# A nanobody against a DUF2200 domain-containing protein

The target, a DUF2200 domain-containing protein: MHRIFTTSFASVYPHYVTKVEGKGRTKAELHEVIEWLTGFDEAALAAHLDAGTTFADFFAAATINPNAALITGSVCGVKVQEVEDPLMRQIRYLDKLVDELAKGRPMAKILRHP

The starting nanobody: QVQLVESGGGLVQPGGSLRLSCVASGFTLSSSKFSFMGWFRQAPGKEREGLSLISLDSRGLTSYSDSVKGRFTISRDNAKNTVYLQMNSLKPEDTAVYYCVAFLFRDGGWYEYWGQGTQVTVSS

Predicted structure:
């Protein structure tokens, strides 16, 4: 799966921004979620956006937060915890967190803690 | 509303060829710029295996698993809203149910749609 998935993160990112801002959340909150999930700081995230990094390369460069395994539930009709493909699971983690942000969930609950 | 319907499967001798078709409805291939379509298969007692994807943007980028590279070719026809898999040099180990898949990005998320599958049997 991951070798064949060539969509750039930068091409999708504005749609994540539109989704969360349309629900009264902020780009800063979206970046906090992305940075929590991926381990990127602001500079690294900005560099990936500027470079047009693919989703596959974006997540390959990430250090996925180990608490991402606590992310469960459905997004876009898919139960996140049941996704077997590593790249698709990481994409589904992000989709789920963005959906929670758009639905008004408190940041303290979005950013999973043991 | 999104549906994928596969056709073109059947019984074929080793070394033979088949062309699978996947007709999409509920979306238009040419307007799905951040999306992919392609083919997976599942043989009895085995896990589902990804074979090939084609991007739905103007680039039409293709990719293949090592197991089928050089023998299988994915293509699309936007006018017919259809994706094809040309399978050449078929082997008994290619026997499986072949599924069309679409990964559509919309409404700020990724959606997955699967066809019902078409049987391919390679036997002498």
């Amino acid at each position: 799966m991951h070798r064949i998935f060539t969509t750039s993160f930068a091409s999708v990112y504005p749609h994540y921004v539109t989704k969360v801002e349309g629900k009264g959340r902020t780009k800063a909150e979206l970046h906090e979620v992305i940075e929590w999930l991926t381990g990127f700081d602001e500079a690294a995230l900005a560099a990936h956006l500027d470079a047009g990094t693919t989703f596959a390369d974006f997540f390959a460069a990430a250090t996925i937060n180990p608490n991402a395994a606590l992310i469960t539930g459905s997004v876009c009709g898919v139960k996140v915890q049941e996704v077997e493909d590593p790249l698709m699971r990481q994409i589904r983690y992000l989709d789920k967190l963005v959906d929670e942000l758009a639905k008004g969930r408190p940041m303290a609950k979005i950013l999973r803690h043991p | 509303q999104v549906q994928l319907v596969e056709s073109g499967g059947g019984l074929v001798q080793p070394g033979g060829s088949l062309r699978l078709s996947c007709v999409a409805s509920g979306f238009t291939l040419s307007s799905s710029k951040f999306s992919f379509m392609g083919w997976f298969r599942q043989a009895p007692g085995k896990e589902r295996e990804g074979l090939s994807l084609i991007s739905l943007d103007s680039r039409g980028l293709t990719s293949y698993s090592d197991s089928v590279k050089g023998r299988f070719t994915i293509s699309r026809d936007n006018a017919k809203n259809t994706v094809y898999l040309q399978m050449n040099s078929l082997k008994p180990e290619d026997t499986a149910v072949y599924y069309c898949v679409a990964f559509l990005f919309r409404d700020g998320g990724w959606y997955e749609y699967w066809g019902q599958g078409t049987q391919v049997t390679v036997s002498s």

The site combines helical target residues (S11, V12, H15, Y16, K19, F55, M88, I91, R92 and D95) with two loop segments, I4 to T7 and C76 to G77. The nanobody's CDR1 meets the first helix and the N-terminal loop, CDR2 and the framework lie near the target's N-terminus, and CDR3 reaches across the helices. Numbering is sequential along each chain and follows no antibody scheme.

All structures and binding changes here are computed predictions, not observations. Each design is made from, and compared with, the best so far, the incumbent.

## CDR3 and the target's helices

The first design combines F105R and G109H. The binder's F105 lies against target V12, H15 and Y16, while G109 grazes target C76 and D95. What the pair produces is much weaker predicted binding, with no reliable placement of the nanobody. Charge at a hydrophobic contact or crowding at the glycine could be responsible, but the two cannot be separated here.

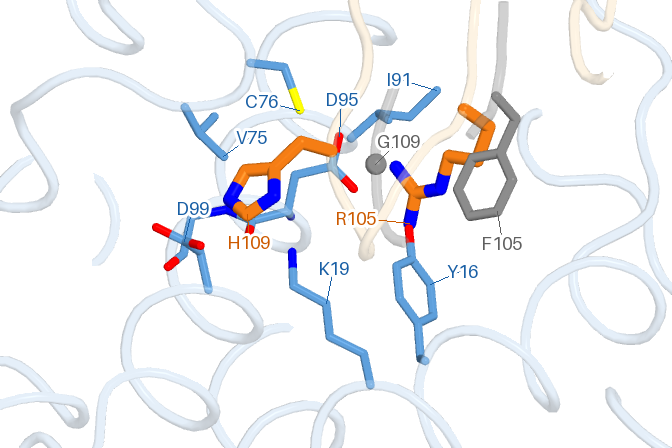
F105R and G109H laid onto the earlier pose near target Y16, K19, C76 and D95, with old side chains gray, new ones orange and target residues blue. Each close-up shows one of several predicted models, with close polar atoms joined by dashes; the discussion ignores those that don't recur across predictions.

W110L replaces a binder tryptophan that sits among target F5, T7, F55 and I91 and makes backbone hydrogen bonds to target R92 and D95. Incorporating it is expected to reduce affinity. The resulting pose is uncertain, but leucine is plausibly too small to span the surface the indole covers.

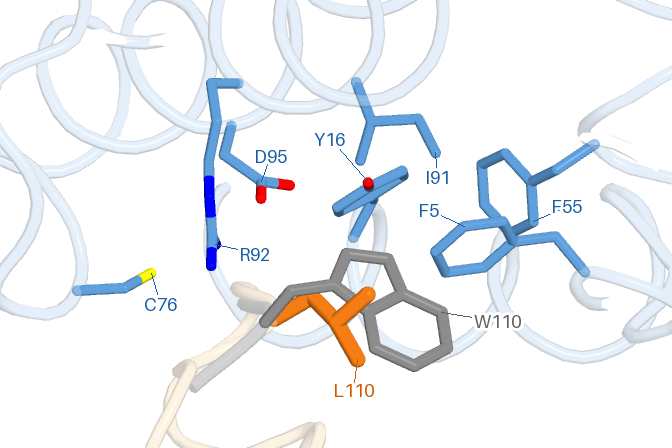
W110L with target F5, F55, I91, R92 and D95.

## CDR1 and the first helix

F34L changes the CDR1 residue resting on target S11 and H15. With it, the modelled hold on the target tightens greatly, and this design becomes the incumbent. Leucine keeps both partners. Elsewhere, binder W110 gains target V12 but loses its bond to D95, while binder F36 and F105 lose target T7 and Y16, respectively. A smaller hydrophobe may fit the helix better, though the contacts do not explain so large a gain.

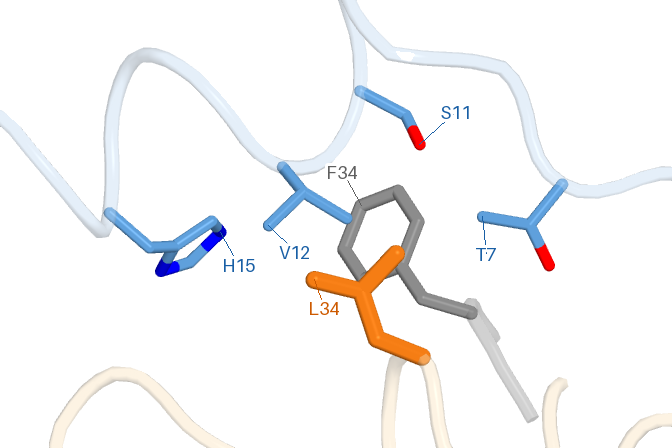
F34L with target T7, S11, V12 and H15.

## CDR3 and the target's C76 loop

The next design pairs S35G, at a CDR1 position with no stable target contact, with Y111R, where the binder's tyrosine leans on target C76. For this variant, predicted affinity declines sharply. Arginine still reaches C76, and a backbone hydrogen bond to target K19 passes from binder D107 to G108. A positive charge near target R92 may be unfavorable, although neither mutation is isolated here.

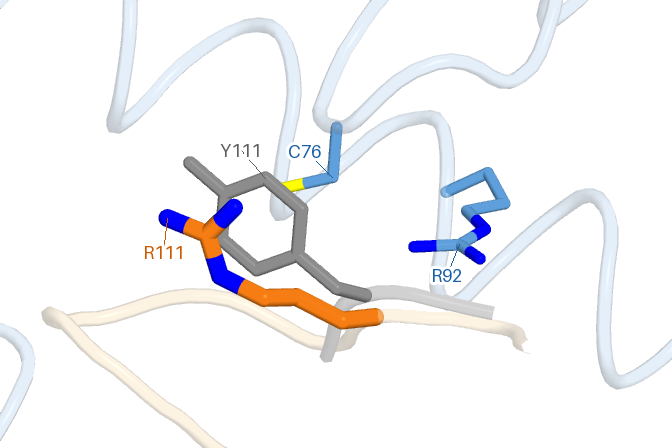
Y111R with target C76 and R92.

G108E and Y111L come together, replacing a binder glycine that skims target Y16, K19 and D95 and the tyrosine on target C76. They produce far weaker computed binding, and the model settles on no clear pose. The loop may need glycine's flexibility, tyrosine's ring, or both.

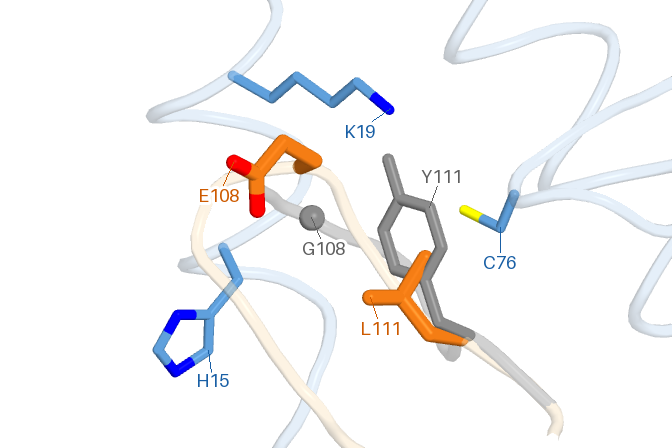
G108E and Y111L laid onto the earlier pose, with target H15, K19 and C76.

Y111L alone isolates the change against target C76. Incorporating it is predicted to reduce affinity severely. Leucine preserves that contact, but the neighboring W110 loses target F55 and engages D95. Simply touching C76 appears insufficient, and a flat aromatic ring may help seat this stretch of CDR3. The preceding result therefore says little about G108E.

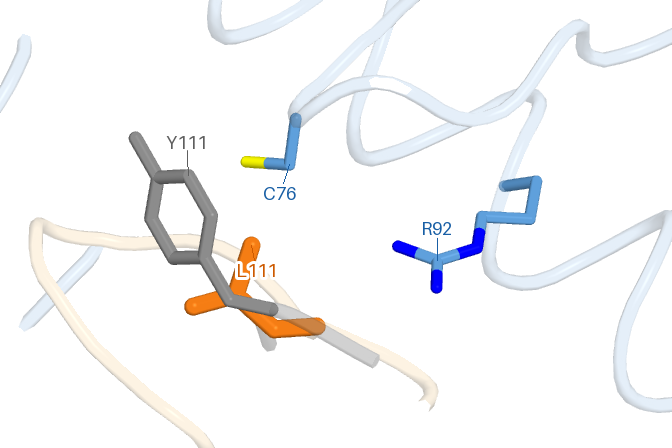
Y111L with target C76 and R92.

## The helical face, from target S11 to R92

L34N puts an amide in place of the incumbent's leucine on target S11 and H15. With it, the predicted hold loosens greatly, leaving no dependable pose. Because asparagine is close to leucine in size, the likely requirement at this position is nonpolar character as well as compactness.

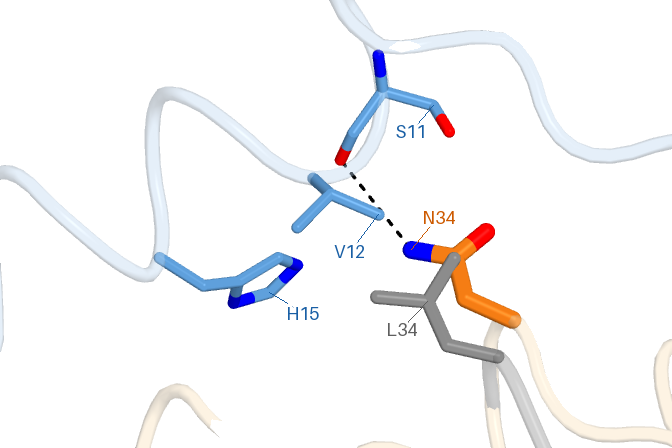
L34N with target S11, V12 and H15.

E112D shortens the CDR3 glutamate that touches target V78 and forms a salt bridge with target R92. For this variant, computed affinity declines. The bridge survives, but the V78 contact goes, and binder W110 loses target F55. Glutamate's extra methylene probably lets the charges pair without disturbing the packing nearby.

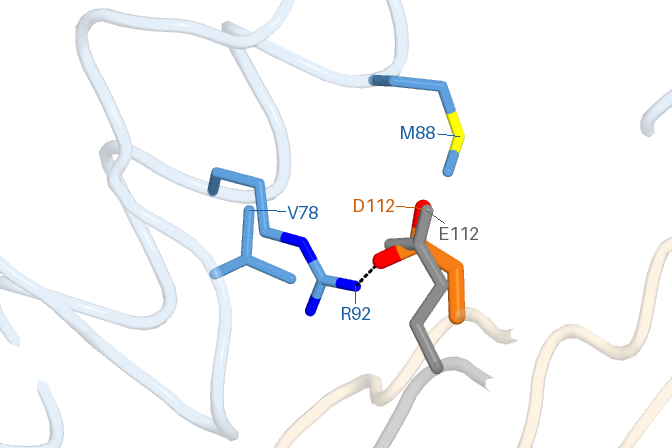
E112D with target V78, M88 and R92.

W110V alters the binder tryptophan, which in the incumbent contacts target F5, T7, V12, F55 and I91 and has a backbone hydrogen bond to R92. The result is much weaker predicted binding. No trustworthy pose emerges, and a short, branched valine presumably leaves most of the indole's space empty.

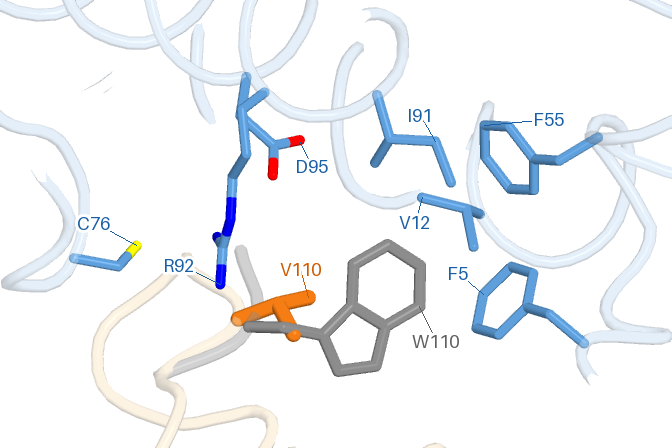
W110V laid onto the earlier pose, with target F5, V12, F55, I91 and R92.

E112Q keeps the length of the binder's glutamate but removes the charge that pairs with target R92. Incorporating it is expected to lower affinity. Glutamine only brushes target V78, M88 and R92, and the salt bridge is gone. Taken with the aspartate variant, this suggests that charge and reach both matter.

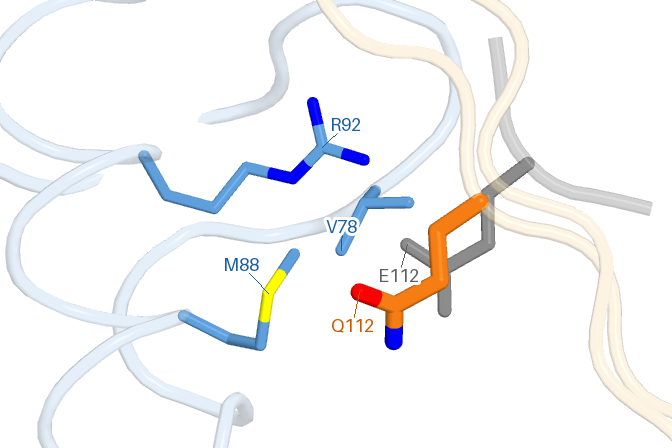
E112Q with target V78, M88 and R92.

L34N returns together with F103E, changing the binder's leucine on target S11 and H15 and a CDR3 phenylalanine on target M1. With both, the modelled grip loosens greatly and the pose is unresolved. L34N alone already causes a large loss, so the effect of F103E cannot be read.

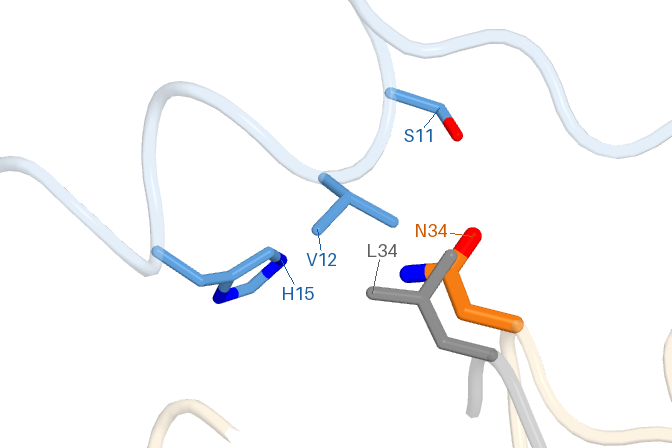
L34N, from the double mutant, with target S11, V12 and H15.

W110L is now made in the F34L background, again replacing the indole among target F5, T7, V12, F55 and I91. Predicted affinity falls steeply. The nanobody shifts, leucine makes only glancing contact with target R92 and D95, and binder D107 loses its backbone bond to target K19. All the substitutions at 110 suggest that a smaller aliphatic side chain cannot anchor the loop as the broad ring does.

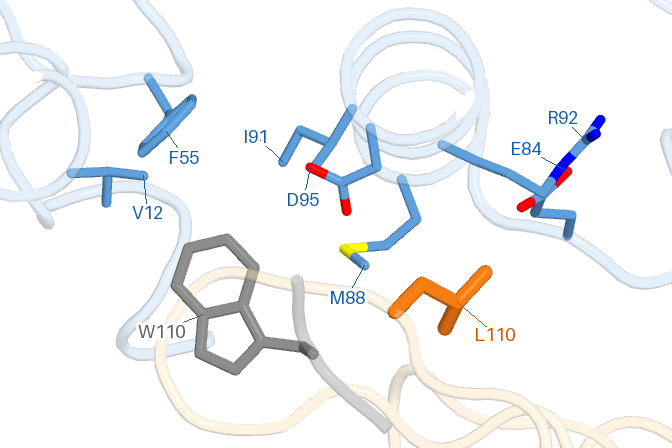
W110L with target V12, F55, I91, R92 and D95.

F105K exchanges the binder's ring on target V12 and H15 for lysine. What it produces is far weaker computed binding, without a well-defined pose. As no other mutation is involved, this supports the idea that the patch prefers a hydrophobic ring to a flexible cation, which also fits the earlier design containing F105R.

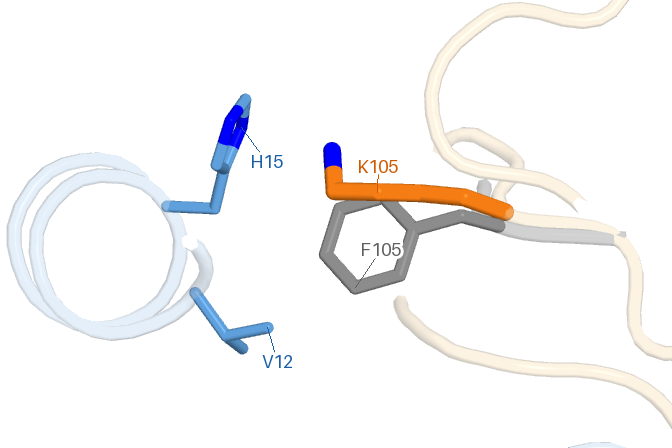
F105K laid onto the earlier pose, with target V12 and H15.

## The target's N-terminal and C76 loops

F36Q replaces a CDR1 phenylalanine lying against target F5. Incorporating it is predicted to boost affinity, and the new incumbent carries F34L and F36Q. Glutamine hydrogen-bonds to the backbone and side chain of target T6, while binder F103 picks up target F5 and binder F105 regains target Y16. The loop offers polar groups that a phenyl ring cannot satisfy, which probably explains the gain.

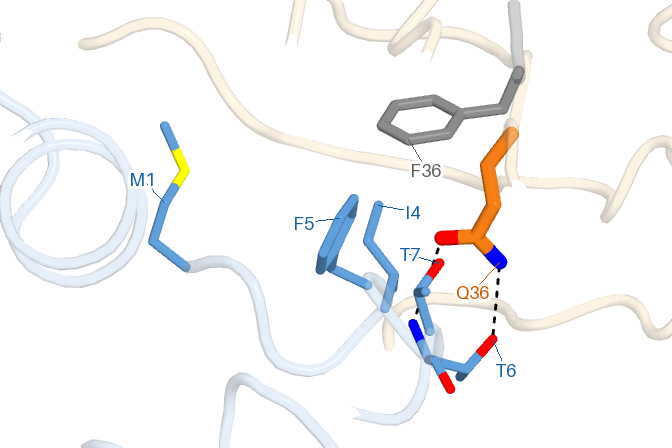
F36Q with target I4, F5, T6 and T7.

S35G is next combined with Y111W. The binder's serine still has no lasting target contact, and its tyrosine rests on target C76. With the pair, the modelled hold tightens, and both mutations join the incumbent. Tryptophan stays on C76, and binder Q36 extends its hydrogen bonding to the backbone and side chain of target T7. Glycine might let its neighbor settle against the loop, or the larger ring might pack better; this design alone cannot say which.

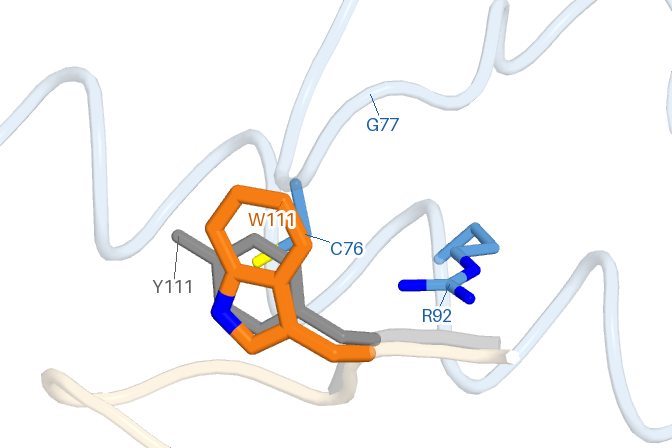
Y111W with target C76, G77 and R92.

Q36W replaces the binder glutamine now bonded to target T6 and T7. For this variant, predicted affinity drops sharply. Tryptophan lies against target F5 and T6 and keeps a hydrogen bond to T7, but the bonds to the loop's backbone and the T6 side chain disappear. Added bulk seems a poor substitute for an amide that both donates and accepts.

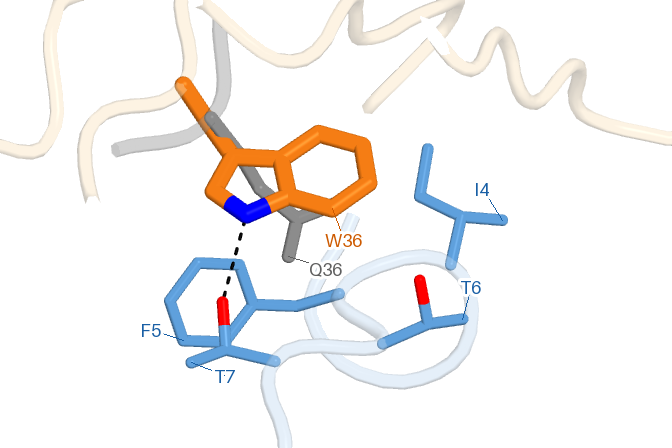
Q36W with target I4, F5, T6 and T7.

W111Y returns the binder residue on target C76 to tyrosine while retaining G35. What it produces is essentially unaltered predicted binding, so the incumbent keeps W111. Tyrosine makes the same contact, and either ring appears to serve. That points to S35G as the likelier source of the paired gain, and to arginine as the likelier cause of the loss with S35G and Y111R, although that design had a different background.

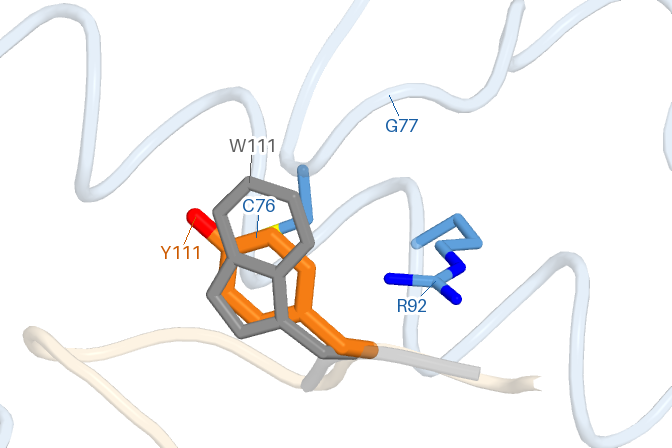
W111Y with target C76, G77 and R92.

## The whole interface

The best design carries F34L, S35G, F36Q and Y111W. It is predicted to bind much better than the start, and its interface is modelled with confidence.

Its sequence: QVQLVESGGGLVQPGGSLRLSCVASGFTLSSSKLGQMGWFRQAPGKEREGLSLISLDSRGLTSYSDSVKGRFTISRDNAKNTVYLQMNSLKPEDTAVYYCVAFLFRDGGWWEYWGQGTQVTVSS

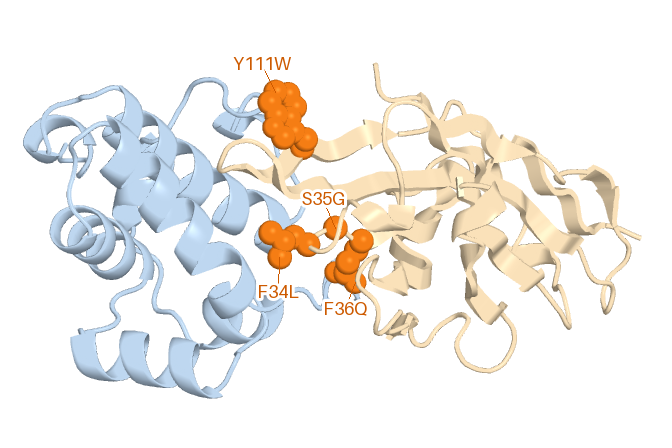
The final complex, with the target pale blue, the binder pale orange and the side chains that differ from the start as orange spheres.

In CDR3, the predictions favor an aromatic core: tryptophan at 110 against target F5, T7, F55 and I91, phenylalanine at 105 on target V12, H15 and Y16, and tyrosine or tryptophan at 111 on target C76. Beside these, glutamate at 112 has the charge and length to pair with target R92.

In CDR1, they favor a compact hydrophobe, leucine, at 34 on target S11 and H15, glutamine at 36 to hydrogen-bond with target T6 and T7, and probably glycine between them. Binder F40, L53 and S63 cover target I4, binder F103 meets target F5 and M88, and binder D107 makes a backbone bond to target K19, but none of these is tested alone.

The predictions disfavor small aliphatic residues at binder position 110, positive charge at 105, leucine or arginine at 111, a shorter or neutral side chain at 112, a polar amide at 34 and bulky aromatics at 36.